Q: The target is a tetratricopeptide repeat protein from Lentzea, possibly just one domain of it: MDAADEARLLEEELEENPNDREALLLGVAKAWREAGDHGRAIELLTEAVELDVEDGDCPRVLLAEVLFDAGRDDEARAQLHALRLSRPDSPEPYHQAADLMRKRGEFAEALTWFDLAVARLDPDERARSYLTVGRLQVRRRLGLPPDDLDTSVEHLDRHLDEVVRKLRS

The starting design is a 78-residue minibinder: MEAIALLNLVEKLVKKLLKKRKKNNLSQKELFKALKKLVKKYYEKMEEKSDKDKKDVKKDYKELEYIIDLIDDIKDED

The two are predicted to dock like this:
Amino acid sequence: MDAADEARLLEEELEENPNDREALLLGVAKAWREAGDHGRAIELLTEAVELDVEDGDCPRVLLAEVLFDAGRDDEARAQLHALRLSRPDSPEPYHQAADLMRKRGEFAEALTWFDLAVARLDPDERARSYLTVGRLQVRRRLGLPPDDLDTSVEHLDRHLDEVVRKLRS
Amino acid sequence: MEAIALLNLVEKLVKKLLKKRKKNNLSQKELFKALKKLVKKYYEKMEEKSDKDKKDVKKDYKELEYIIDLIDDIKDED
């Protein structure tokens, strides 16, 4: 089954189950993004943002991702700005925005988002999270010297490097 | 789940993949694709068996995907 066929199937499920719409929206939008139909993905994600859908994925970050895919950069950045102004109190939305910027190669912007994410972790969680390793790697890409947080997760970063070397066997 | 435990899970899945195939000609692209497929299967198994909030299981899955993305970035530096 190709990506477009899968997206159509999931769209049919969405239409047939209106009472489950909020639970299905993000999955259907991701399927349309995979199929390359950015327009339909953007429509569904805009609705998910308006409905304030609760999910493991942040709708505003997903919407920004698809807007970037479609070359609508100013709109994507407006969604990220709106996310920052909404001041989520958990680390996950900030982490997802940081990862989006990292994948785009915008490391200074990514670091800003990583700092916001880390600030929402309990202090003892910071030294035990791959979120902090991601921050370390972005700081390394920026040529920054290690700070105390970087030092605190060096063992996780080193363990990650060991796994990578084993994959090259 | 703790960060080290999640990375140890990724390592175990990689070892299982390598042992099952027993060949050294697997491309990097094919390896990461197979790894993401194994992680997805592991998540589906955990979700099926869990009394826990589906939100907790999905959080572990997203962290596993993030670890794989970090590994991919390090390999691209080569």
């Amino acid at each position: 089954m190709d990506a477009a066929d899968e997206a159509r199937l999931l769209e049919e499920e969405l239409e047939e189950n209106p009472n489950d719409r909020e639970a299905l929206l993000l999955g259907v939008a991701k399927a349309w993004r995979e199929a390359g139909d950015h327009g339909r993905a953007i429509e569904l994600l805009t609705e998910a943002v308006e409905l304030d859908v609760e999910d493991g994925d942040c709708p505003r970050v997903l919407l920004a991702e698809v807007l970037f895919d479609a070359g609508r950069d100013d709109e994507a950045r407006a969604q990220l700005h709106a996310l920052r102004l909404s001041r989520p109190d958990s680390p996950e939305p900030y982490h997802q925005a940081a990862d989006l910027m990292r994948k785009r190669g915008e490391f200074a912007e990514a670091l800003t988002w990583f700092d916001l994410a880390v600030a929402r972790l309990d202090p003892d969680e910071r030294a035990r999270s791959y979120l902090t390793v991601g921050r370390l790697q972005v700081r390394r890409r920026l040529g920054l010297p290690p700070d105390d947080l970087d030092t605190s997760v060096e063992h996780l970063d080193r363990h990650l490097d060991e796994v990578v070397r084993k994959l090259r066997s | 789940m703790e960060a080290i435990a999640l990375l140890n899970l990724v390592e175990k899945l990689v070892k299982k993949l390598l042992k099952k195939r027993k060949k050294n000609n697997l491309s990097q692209k094919e390896l990461f694709k197979a790894l993401k497929k194994l992680v997805k299967k592991y998540y589906e198994k955990m979700e099926e068996k869990s009394d826990k909030d589906k939100k907790d299981v999905k959080k572990d899955y997203k962290e596993l995907e993030y670890i794989i993305d970090l590994i991919d970035d390090i390999k691209d530096e080569d």

Where does it sit on the target?

A: Its first and third helices cover a mostly helical site, with a hydrophobic patch around target Y130, L160, V163 and V164 and a charged edge at D99, R102 and K103. All structures and outcomes here come from computation, not experiment.

Q: Call the best design so far the baseline. I'm thinking about D78S, at the binder's tail, which has no lasting target contact. Worth it?

A: Not for binding; no change is expected. Serine finds no partner either, so the baseline stays.

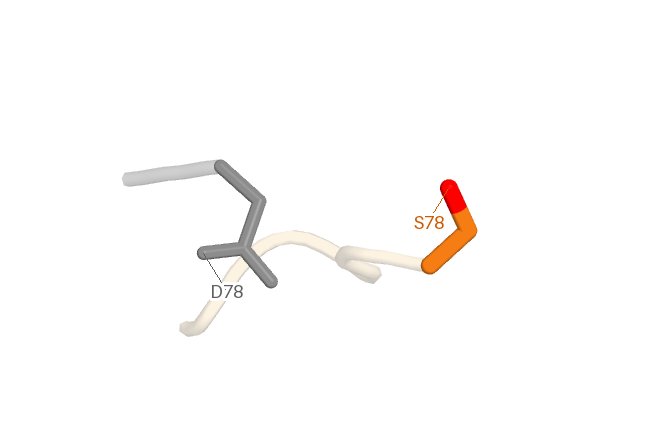
D78S is shown with the old binder overlaid on the new pose, old side chain gray and new orange; target residues, blue in close-ups, are too distant to appear. The close-ups each come from a single predicted structure, whose polar contacts are dashed; the text counts only contacts that most of the models share.

Q: Binder L7, in helix 1, rests against target Y130, H159, L160 and V163. Would you expect L7Y to help?

A: No, predicted engagement seems unaffected. Tyrosine keeps H159 and V163 and hydrogen-bonds to target E162, but leaves Y130 and L160. The polar gain may offset the lost packing. Leucine stays.

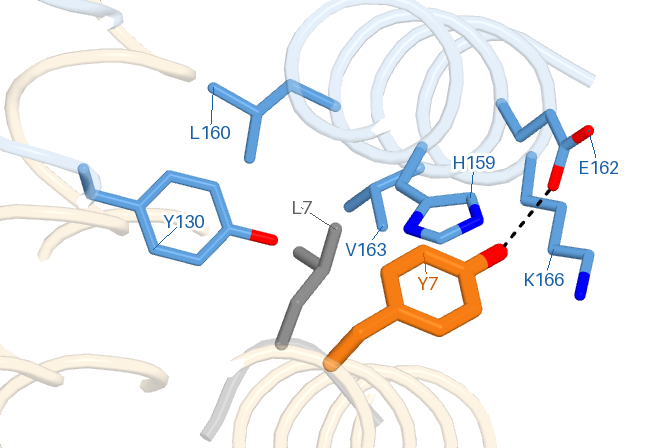
L7Y is shown with target Y130, H159, L160, E162 and V163.

Q: Binder A3 in helix 1 touches target Y130 and L156. In helix 3, I67 touches Y130, and D69 pairs with target K103. How do A3I, I67V and D69N together change binding?

A: They erode predicted binding and are dropped. The variant cannot be placed reliably on the target, so contacts offer no explanation, and no single swap can be blamed.

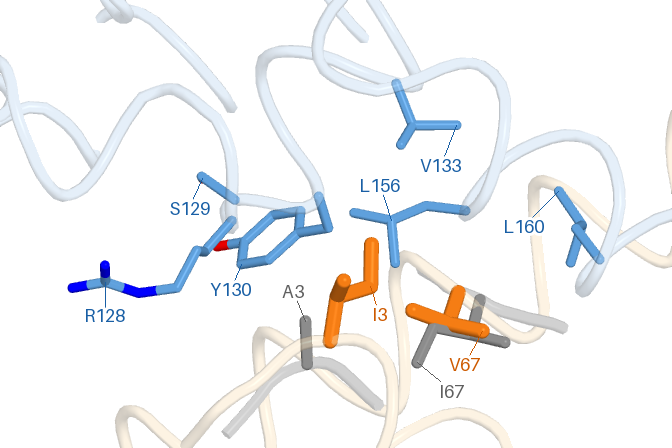
A3I and I67V are shown with target R128, Y130, L156 and L160.

Q: What's the verdict on K55N, E63V and I71Y in helix 3? K55 has no steady partner, E63 grazes target Y130, and I71 lies against target L160 and V164.

A: Unfavorable: weaker predicted binding, so none is kept. The pose is uncertain. Tyrosine might crowd the hydrophobic patch, but its effect is not isolated.

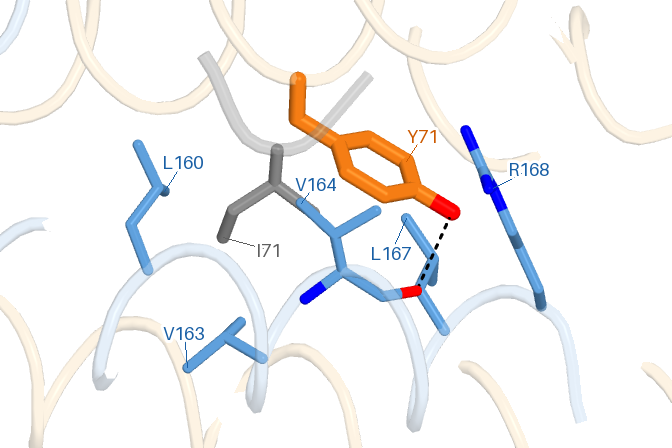
I71Y is shown with target L160, V163, V164 and L167.

Q: Is I67M alone worth it, where the binder's isoleucine meets target Y130?

A: Probably not; binding is predicted to fall, and isoleucine stays. No dependable pose emerges. Both residues are hydrophobic, so shape may matter: flexible methionine could support Y130 less firmly.

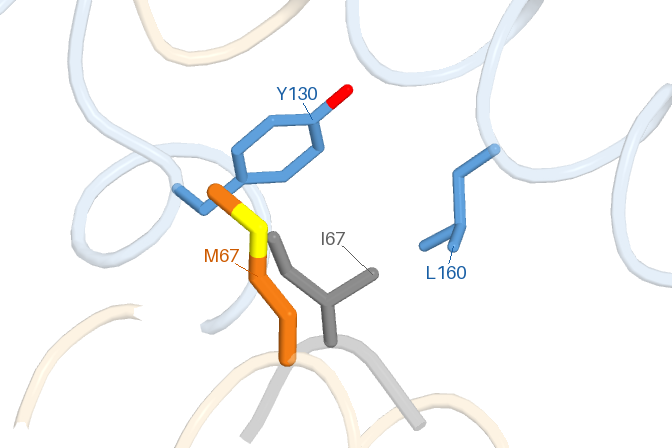
I67M is shown with target Y130 and L160.

Q: Would you expect D78E, at the unengaged tail, to help?

A: No, modelled engagement is about the same, and the baseline stands. Glutamate reaches farther but still finds no steady partner, though a few helix 1 contacts shift.

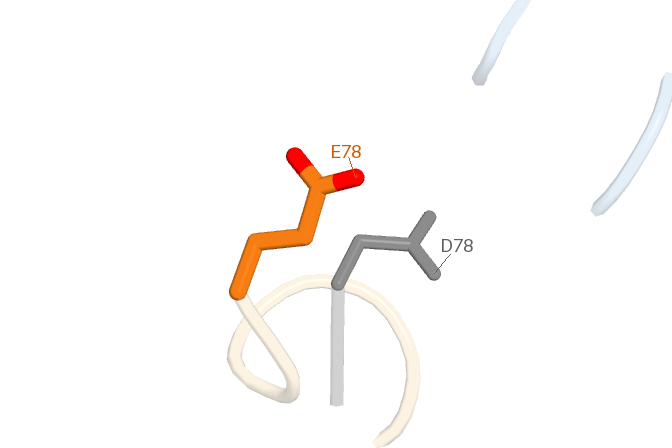
D78E is shown with the old binder overlaid on the new pose and no target residue in range.

Q: Explain how L31D, I71V and E77R change binding. L31 in helix 2 and E77 in helix 3 lack steady contacts, while I71 meets target L160 and V164.

A: They leave predicted binding as is and are not kept. V71 touches target V163 and V164, perhaps preserving enough hydrophobic contact. Binder R77 sits near target R140 and R141, where repulsion may offset new hydrogen bonds elsewhere.

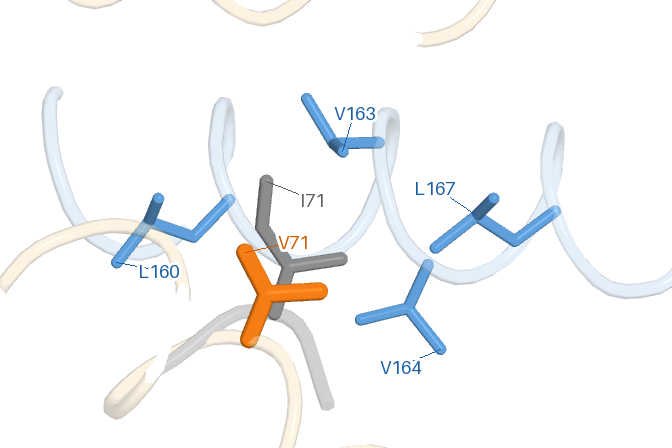
I71V is shown with target L160, V163 and V164.

Q: What's the verdict on E63Q, where helix 3 skims target Y130?

A: Indifferent: no real change is predicted, so glutamate stays. Glutamine only brushes target S129 and Y130, suggesting that the charge matters little in this pose.

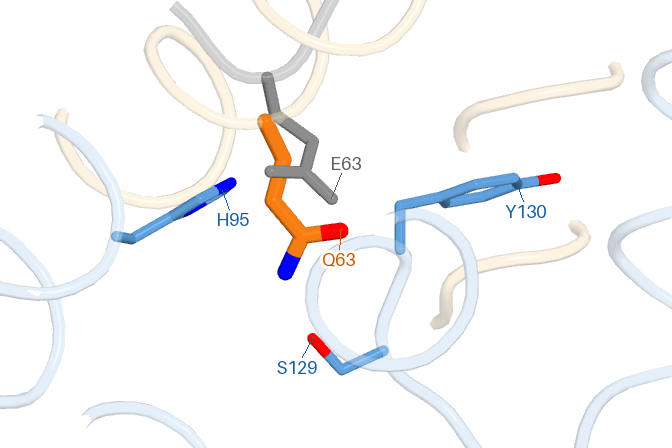
E63Q is shown with target H95, S129 and Y130.

Q: E2, in the binder's opening loop, just reaches target R128. Is E2K worth it?

A: Not for binding; no change is expected, and it is set aside. Lysine has no steady partner, and the original contact was probably too faint to miss.

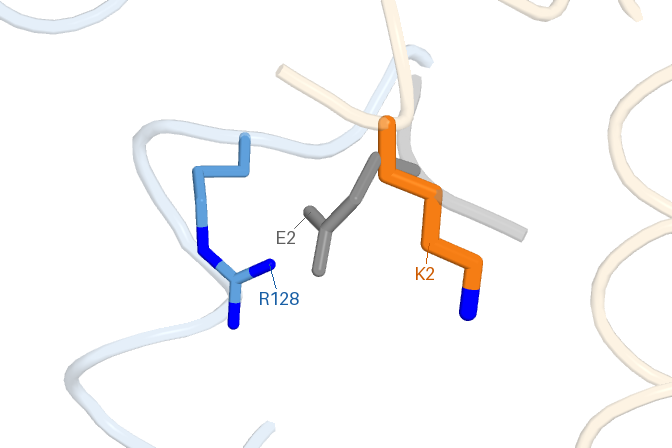
E2K is shown with target R128.

Q: Would E2K help alongside N8A and K59R? N8 in helix 1 grazes target H159, and K59 in helix 3 has no regular contact.

A: No, predicted engagement seems unaffected, so the baseline holds. K2 and A8 are unengaged, while R59 forms a salt bridge with target E92. Such pairs can add little when water competes for the charges.

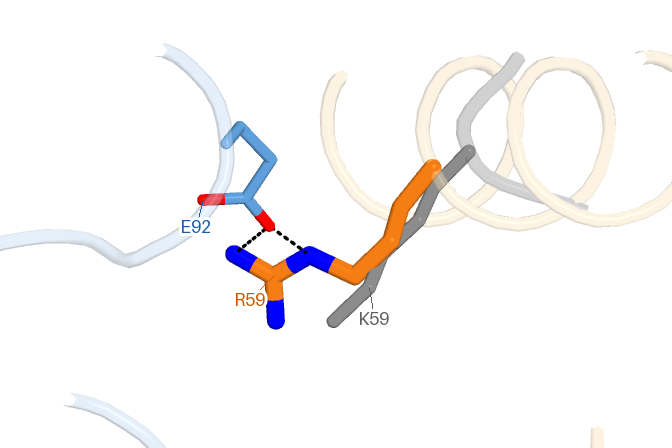
K59R is shown with target E92.

Q: How do D69S, I71L and D73N in helix 3 change binding? D69 pairs with target K103 near the like-charged D99, I71 touches L160 and V164, and D73 pairs with target R102.

A: They leave computed binding as is and are not adopted. S69 and N73 hydrogen-bond to R102, N73 also to target Q137, and L71 covers L160, V163 and V164. Hydrogen bonds may be compensating for the lost salt bridges.

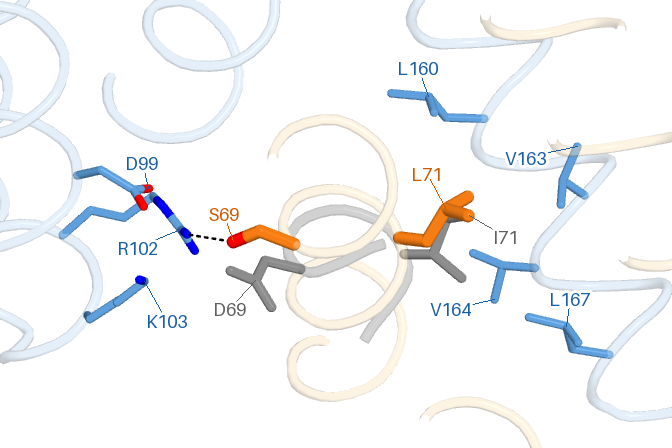
I71L and D69S are shown with target D99, R102, K103, L160 and V164.

Q: What's the verdict on I4Y, D69H and K75Q? I4 in helix 1 touches target L156, D69 has its K103 bridge, and K75 in helix 3 skims target V164 and R168.

A: Unfavorable: binding is predicted to weaken, and all three are discarded. Without a trustworthy pose, the cause remains open.

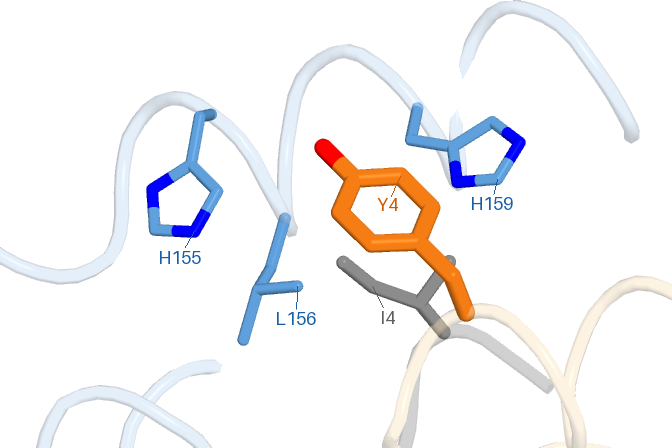
I4Y is shown with target H155, L156 and H159.

Q: Would you expect Y66H, I67Y and I74V in helix 3 to help? Y66 touches target H95, D99 and Y130, I67 touches Y130, and I74 touches L160 and V164.

A: No, modelled engagement holds level, and the baseline stays. H66 hydrogen-bonds to target E92 and D99, Y67 lies against Y130 and L160, and V74 keeps the same partners. Position 67 accepts a ring in this company, so size alone seems unlikely to explain the methionine result.

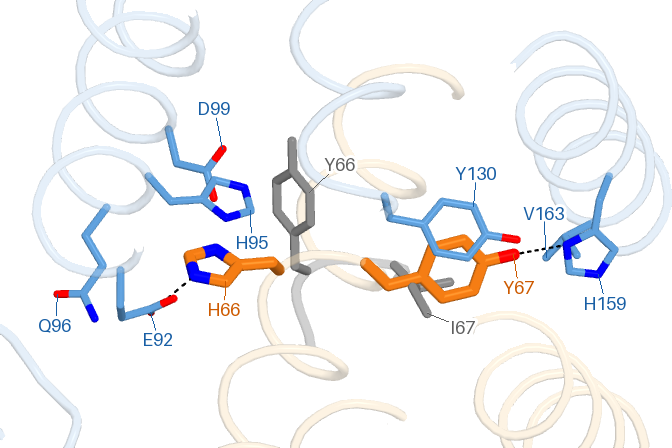
Y66H and I67Y are shown with target E92, H95, Q96, D99 and Y130.

Q: I'm thinking about D72E, at a helix 3 position with no steady target contact. Worth it?

A: Probably, yes. A large gain in binding is predicted, and this variant becomes the baseline. E72 forms a salt bridge with target K103, which binder D69 releases. Binder K62 switches from target D57 to E92, and binder E63 hydrogen-bonds to target S129. One extra methylene plausibly lets the acid reach K103 and the helix settle into a better fit.

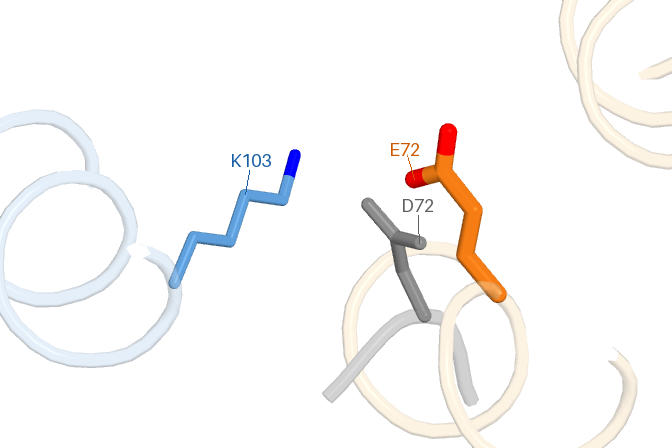
D72E is shown with target K103, with the old binder overlaid on the new pose.

Q: In this baseline, binder D69 lies against target H95 and D99, K75 touches target L167, and D78 pairs with target R168. Would D69Y, K75W and D78E help?

A: Yes, they are predicted to help, and all join the baseline. Each new residue keeps those partners. Tyrosine removes a negative charge beside D99, and tryptophan offers L167 a broad nonpolar face. Either could contribute, but the swaps are not separated.

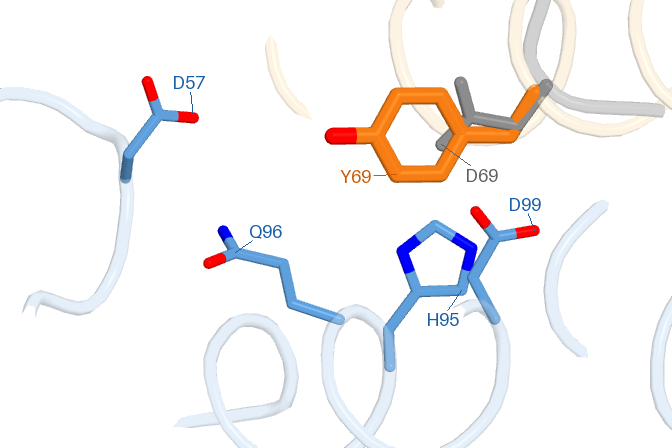
D69Y is shown with target D57, H95, Q96 and D99.

Q: Explain how L7K, K40N and E78N change binding. L7 touches target Y130, H159, L160 and V163, K40 in helix 2 grazes target D55, and E78 pairs with R168.

A: They erode predicted binding and are dropped. K7 retains only H159, N40 has no partner, and N78 scarcely reaches R168. Putting a charge on the hydrophobic patch and losing the tail's salt bridge are both plausible costs.

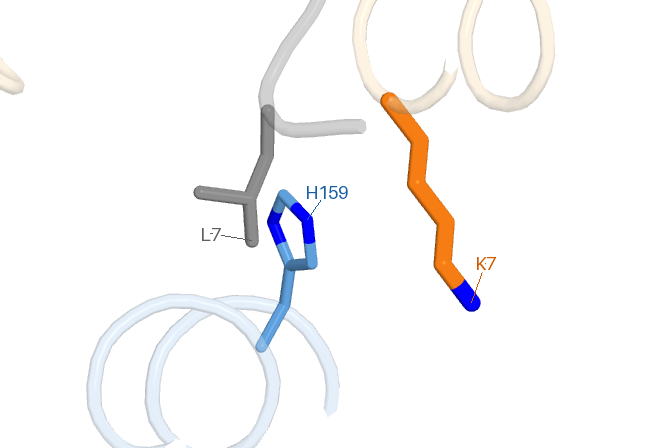
L7K is shown with target H159, with the old binder overlaid on the new pose.

Q: What's the verdict on A3P, D73N and I74M? A3 touches target Y130, D73 pairs with target R102, and I74 rests on target L160 and V164.

A: Favorable: stronger predicted binding, making this the baseline. P3 touches target R128, Y130 and L156, with a backbone hydrogen bond to Y130. N73 hydrogen-bonds to target D99 and K103, and M74 adds target Q137 and D161 to the old contacts. Proline often suits a helix's start, an amide can bond to both acids and bases, and methionine reaches farther. Any of these may contribute.

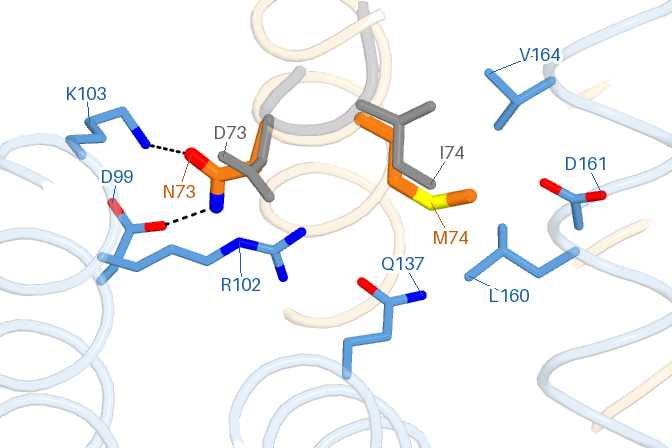
I74M and D73N are shown with target D99, R102, K103, Q137, L160, D161 and V164.

Q: Which design is best overall?

A: The one carrying A3P, D69Y, D72E, D73N, I74M, K75W and D78E. Its interface is confidently modelled, and it is predicted to bind far better than the start: MEPIALLNLVEKLVKKLLKKRKKNNLSQKELFKALKKLVKKYYEKMEEKSDKDKKDVKKDYKELEYIIYLIENMWDEE

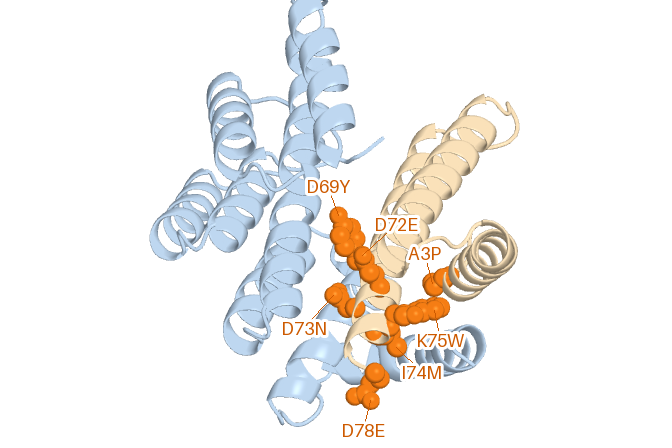
The whole complex is shown with the target pale blue, the binder pale orange and side chains that differ from the start as orange spheres.

Q: What does this target want from a binder?

A: The predictions favor nonpolar cover from target Y130 across L160, V163 and V164 to L167, supplied by binder P3, L7, I67, L70, I71, M74 and W75, with binder Y66 and Y69 against target H95.

At the charged edge, they favor glutamate at binder position 72, reaching target K103, the only gain traced to a single swap. Neutral side chains at 69 and 73 near target D99, and an acid at 78 near target R168, also appear suitable, though that evidence comes from combined swaps.

The predictions argue against methionine at 67 and, less certainly, lysine at 7 or tyrosine at 71. They also show that a new polar contact need not help, as with binder Y7 or R59. It seems to matter how well the surrounding interface fits with it.